Substitutions in an antibody Fv designed against a phage head closure protein

The target is the phage head closure protein from Prevotellamassilia timonensis.

Target sequence: MRAGPMTIKLKLMQPVTTTNRYGEAHTSYKHVRTIWAEQVKMSGSRQEQVAEHFASYAALFRIRSAHPVREHWQVEQLGGYLYNVEAVEPNTRRGLLTLICSRANP

Starting Fv, numbered sequentially along each chain: VH: QVQLQESGAEVMKPGASVKISCKATGYTFTSRYFEWVKQRPGHGLEWIGEINAGKGKTYYNEKFKGKATFTADTSSNTAYMQLSSLTSEDSAVYYCARFVRGNSYWGQGTTLTVSS VL: DIELTQSPATLSVTPGDSVSLSCRASQSIIAILHWYQQKSHESPRLLIKYAKTLLSGIPSRFSGSGSGTDFTLSINSVETEDFGMYFCQQNLNGGWTFGGGTKLEIK

All structures and effects on binding described here are computed, not measured.

Step 1 makes VL Y50R in CDR-L2, and predicted affinity decreases sharply. VL Tyr50 hydrogen-bonds to the backbone of target Tyr57 and lies against Tyr57, Glu86 and Ile100. With arginine, the complex cannot be modelled reliably. A positive charge near target Glu86 apparently cannot replace the aromatic ring, and the starting design remains the current lead.

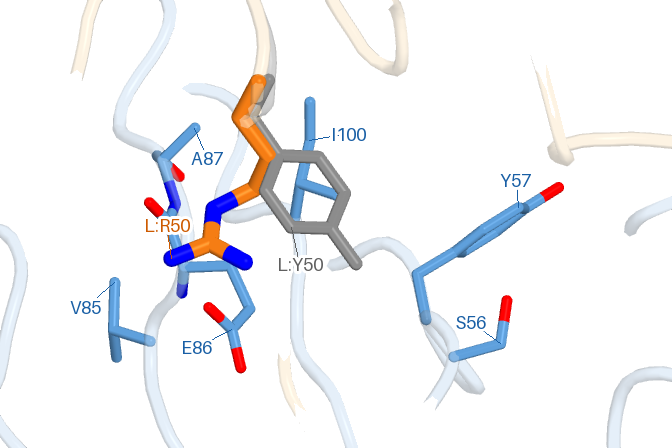
VL Y50R overlaid on the earlier pose near target Tyr57, Glu86 and Ile100, with the old side chain gray, the new one orange and target residues blue. These views use one predicted model apiece and draw its polar contacts as dashes; the text counts only contacts that most of the models share.

Step 2 combines VL L92E and G95L in CDR-L3, with a large decrease in predicted affinity. The VL Leu92 backbone hydrogen-bonds to target Tyr57, whereas VL Gly95 has no stable contact. The variant has no dependable binding geometry, so this step cannot assign the loss to either substitution.

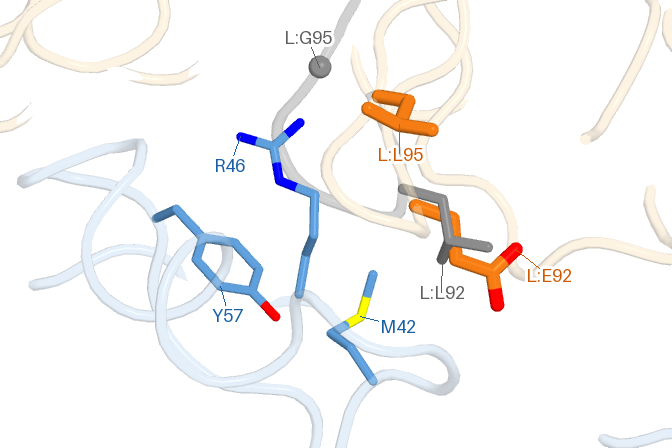
VL L92E and G95L with target Met42, Arg46 and Tyr57.

In step 3, VL Y50H decreases predicted affinity. Histidine still hydrogen-bonds to target Tyr57 and rests against Tyr57 and Glu86, but contacts Ala87 instead of Ile100. The neighbouring salt bridge between VL Lys49 and target Glu86 also disappears. The smaller, more polar ring seems only a partial replacement for tyrosine.

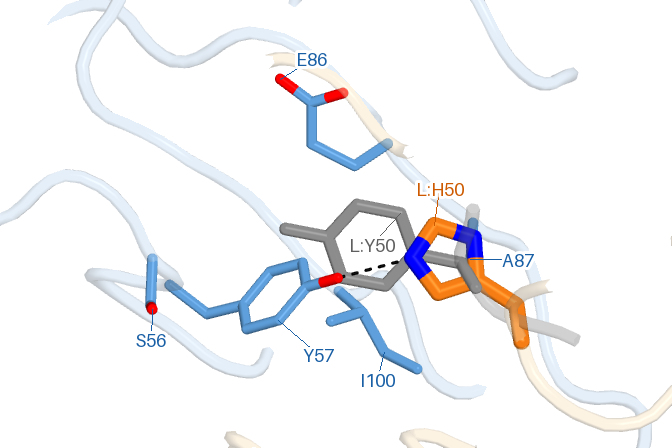
VL Y50H with target Tyr57, Glu86, Ala87 and Ile100.

Step 4, VL G95Q, leaves predicted affinity essentially unchanged. Neither glycine nor glutamine makes a lasting contact with the target, so the added amide appears to find no partner. The substitution is not kept.

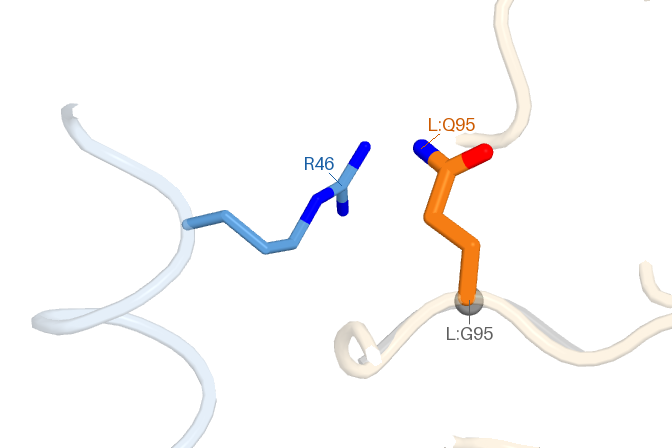
VL G95Q with target Arg46.

Step 5 pairs VH Y33W in CDR-H1 with VH F99V in CDR-H3, and predicted affinity stays about level. VH Tyr33 lies against target His53, while the tryptophan meets Gln49 instead. Valine sits against target Ala55, which VH Phe99 only grazes, and VL Asn93 gains a hydrogen bond to target Ser43. These rearrangements bring no net benefit and are not carried forward.

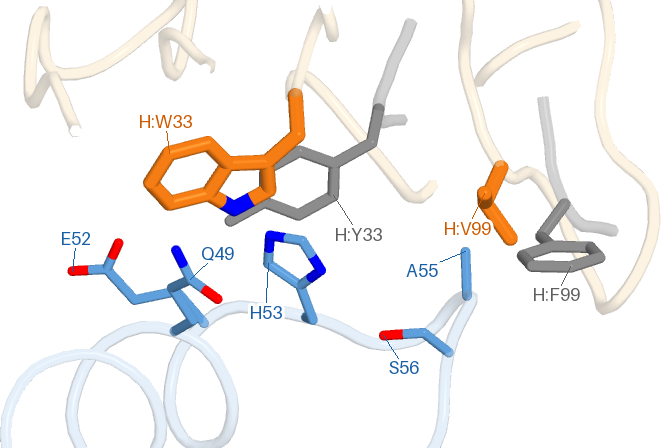
VH Y33W and F99V with target Gln49, His53 and Ala55.

With VH T30A and VL G95L in step 6, predicted affinity hardly changes. Alanine gives up the marginal contact of VH Thr30, in CDR-H1, with target Phe54, and leucine finds no consistent partner. Neither is kept. Because G95L is tolerated here, the likelier cause of the loss in step 2 is VL L92E, which replaces a hydrocarbon side chain with a charged one.

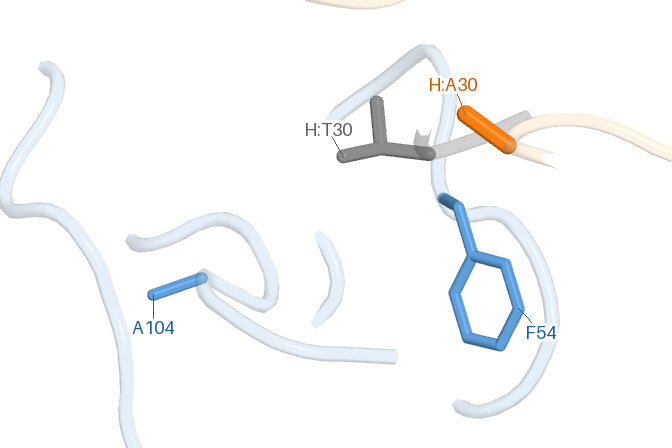
VH T30A with target Phe54 and Ala104.

Step 7 makes VH V100I in CDR-H3, and predicted affinity increases. Neither residue steadily touches the target, so direct contact does not explain the gain. Elsewhere, VH Arg32 gains a hydrogen bond to the backbone of target Asn105, and VH Tyr33 meets target Tyr57. The extra methylene may act by adjusting how the loops sit. This variant becomes the current lead.

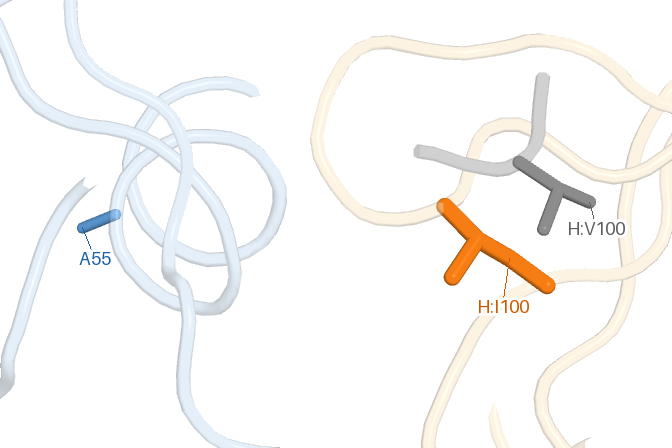
VH V100I with target Ala55.

In step 8, VL L92A increases predicted affinity. In the current lead, the leucine contacts target Met42 and Phe54, of which alanine retains only Met42. However, VH Phe99 now lies against target Tyr57 as VH Tyr33 leaves it, the VL Asn91 backbone hydrogen-bonds to that same tyrosine, and VL Ile30 reaches target Met42. A small, uncharged side chain may let its neighbours settle closer, which glutamate would be unlikely to allow. L92A joins the current lead.

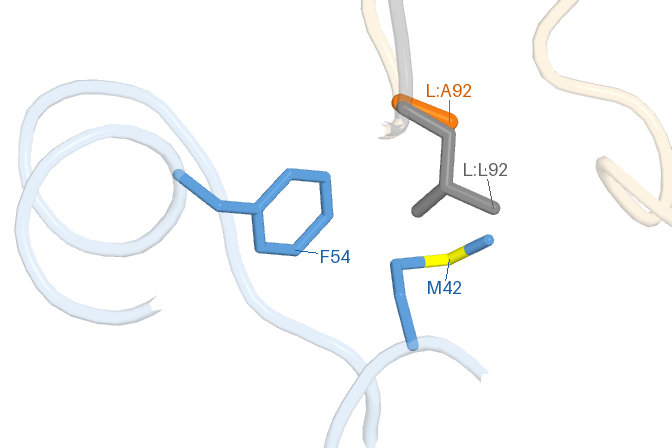
VL L92A with target Met42 and Phe54.

Step 9 introduces VH Y59R in CDR-H2 and VH G102Q in CDR-H3, and predicted affinity decreases greatly. VH Tyr59 lightly contacts target Gln49 and Glu52, and VH Gly102 skims target Glu86 and Ser102. Neither replacement holds a contact, and the Fv shifts on the target. VH Tyr27 loses its hydrogen bond to the target Asn105 backbone and its packing with Pro106, while VH Arg32 loses its bond to the target Arg103 backbone. Both substitutions are discarded.

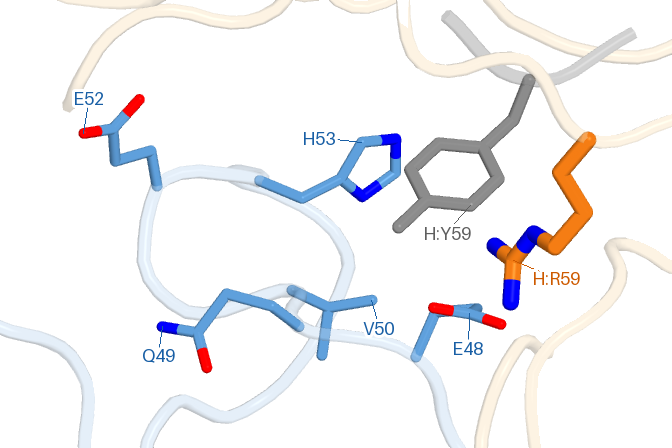
VH Y59R with target Gln49, Val50 and Glu52.

VH G102F and VL T53V, tested together in step 10, produce a steep decrease in predicted affinity. Phenylalanine reaches target His72, while the CDR-L2 valine remains peripheral, like the threonine before it. Despite some new contacts, the Fv again moves and loses the same VH Tyr27 and Arg32 interactions. Steps 9 and 10 both replace VH Gly102, suggesting that the loop needs glycine's small size or flexibility, although neither isolates it. The current lead stands.

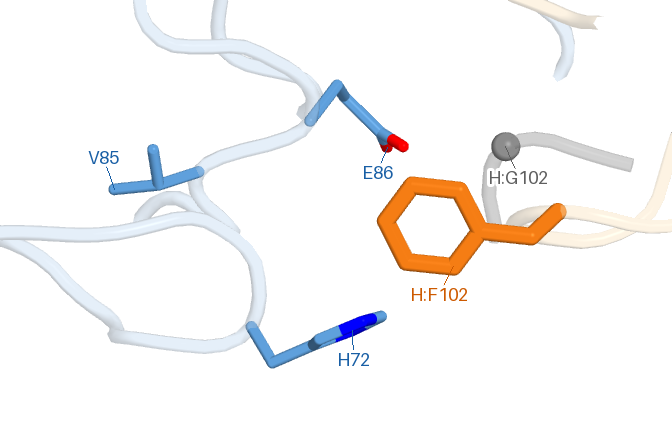
VH G102F near target His72, Val85 and Glu86, with the earlier binder overlaid on the new pose.

Step 11 combines VH E50F in CDR-H2 with VH R101N in CDR-H3, giving an increase in predicted affinity. VH Glu50 touches and hydrogen-bonds to target His53, whereas phenylalanine spreads across Gln49, Val50 and His53 of the target helix. VH Glu35 now supplies a hydrogen bond to His53, so the ring plausibly adds nonpolar coverage without leaving the histidine unpaired. VH Arg101 contacts target Ala104 and bonds to its backbone, and the shorter, neutral asparagine transfers both interactions to Asn105.

Elsewhere, VH Tyr59 meets target Val50, and the VL Gly94 backbone bonds to target Tyr57. VH Tyr27 and Arg32 lose their hydrogen bonds to target Asn105 and Arg103, so those bonds appear dispensable, and a probably repulsive approach between the two arginines also disappears. Both substitutions enter the current lead, their separate contributions unknown.

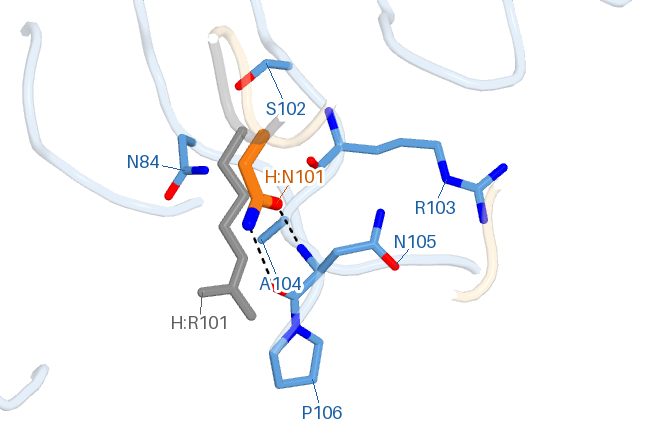
VH R101N with target Arg103, Ala104, Asn105 and Pro106.

Step 12 tests VL G95L alone, with no appreciable change in predicted affinity. Leucine rests on target Val50, which glycine only brushes, and VL Ala92 gains contact with target Met42. VH Lys57 replaces VH Tyr59 against target Gln49, but the salt bridge from VH Lys55 to target Glu52 is lost. Gains and losses seem to cancel, and glycine is retained.

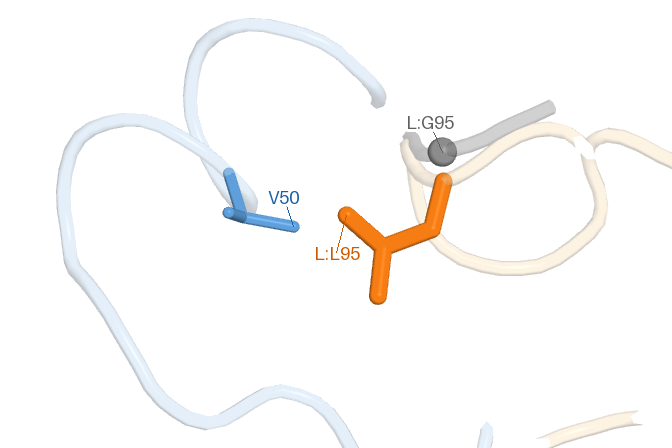
VL G95L with target Val50.

In step 13, VL S28R and Y50L together decrease predicted affinity substantially. In CDR-L1, serine and arginine alike make only glancing contact with target Met42. Leucine preserves the tyrosine's packing against target Glu86 and Ile100 and adds Ala87, yet the Fv is displaced. It loses the VH Lys55 salt bridge and the hydrogen bonds from VH Asn101 to target Asn105 and from VL Gly94 to target Tyr57. Steps 1 and 3 make Y50L the likelier cause, suggesting that hydrophobicity alone is insufficient here. Neither substitution is kept.

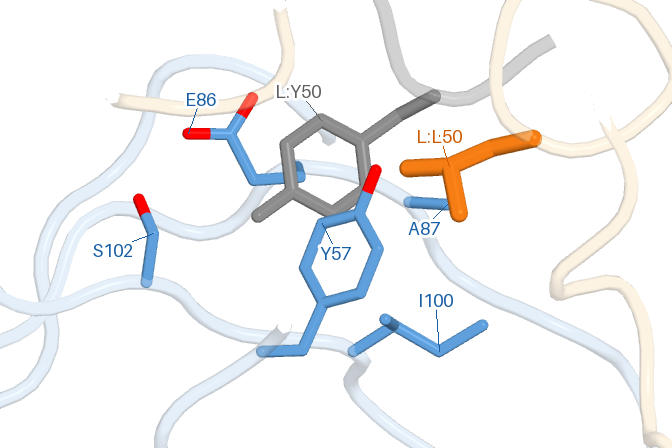
VL Y50L with target Tyr57, Glu86, Ala87 and Ile100.

Step 14 makes VH F99Y, and predicted affinity is about the same. Either ring lies against target Tyr57, and the added hydroxyl gains no hydrogen bond to the target. VH Asn101 loses its packing against target Asn105. The current lead keeps phenylalanine.

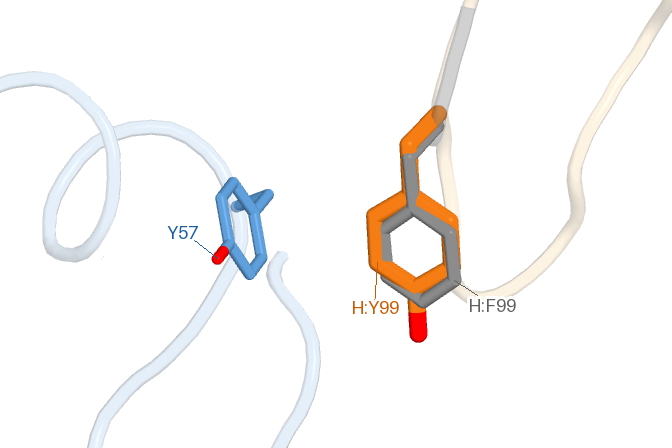
VH F99Y with target Tyr57.

Step 15 pairs VL Y50R with VL G94Y, and predicted affinity decreases sharply. In the current lead, VL Tyr50 covers target Glu86 and Ile100, and the backbone of VL Gly94 in CDR-L3 hydrogen-bonds to target His53 and Tyr57. The variant cannot be placed on the target with confidence. A ring at VL position 94 might obstruct this close approach, but Y50R is damaging by itself in step 1 and could explain the result. The pair is discarded.

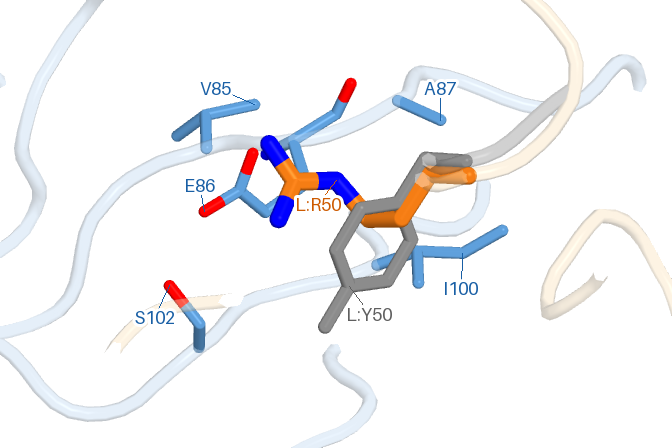
VL Y50R overlaid on the earlier pose near target Glu86, Ala87 and Ile100.

The best design carries VH E50F, V100I and R101N together with VL L92A. Its interface is modelled with confidence, and its predicted affinity is far above that of the starting Fv.

Final Fv: VH: QVQLQESGAEVMKPGASVKISCKATGYTFTSRYFEWVKQRPGHGLEWIGFINAGKGKTYYNEKFKGKATFTADTSSNTAYMQLSSLTSEDSAVYYCARFINGNSYWGQGTTLTVSS VL: DIELTQSPATLSVTPGDSVSLSCRASQSIIAILHWYQQKSHESPRLLIKYAKTLLSGIPSRFSGSGSGTDFTLSINSVETEDFGMYFCQQNANGGWTFGGGTKLEIK

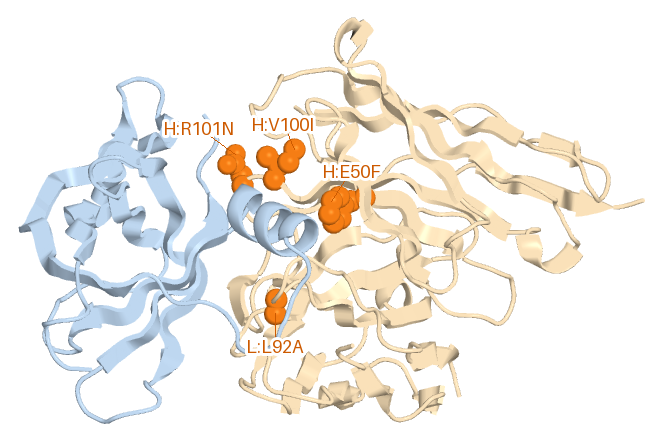
The whole final complex, with the target pale blue, the binder pale orange and side chains that differ from the start as orange spheres.

The predictions favor aromatic coverage of the target's helical surface from Gln49 to Tyr57, provided by VH Tyr33, Phe50, Tyr59 and Phe99. Hydrogen bonds from VH Glu35 and the backbones of VL Asn91 and Gly94 accompany this packing at target His53 and Tyr57. On the target's strands, they favor tyrosine at VL position 50, with nonpolar VL Ile30 and Ile32 alongside it at target Ile100. Lysines complement the acidic residues: VH Lys55 and Lys57 pair with target Glu52, VL Lys49 with target Glu86, and VL Lys52 with target Glu71. VH Tyr27, Thr30 and Asn101 hydrogen-bond to the target's terminal Asn105 and Pro106.

Isoleucine at VH position 100 and alanine at VL position 92 are also favored, apparently for their effects on other contacts, while larger side chains at VL position 95 offer no gain. The clearest change to avoid is replacing VL Tyr50. With less certainty, because the evidence comes from paired substitutions, the predictions also disfavor an acidic residue at VL position 92 and added bulk at VH Gly102.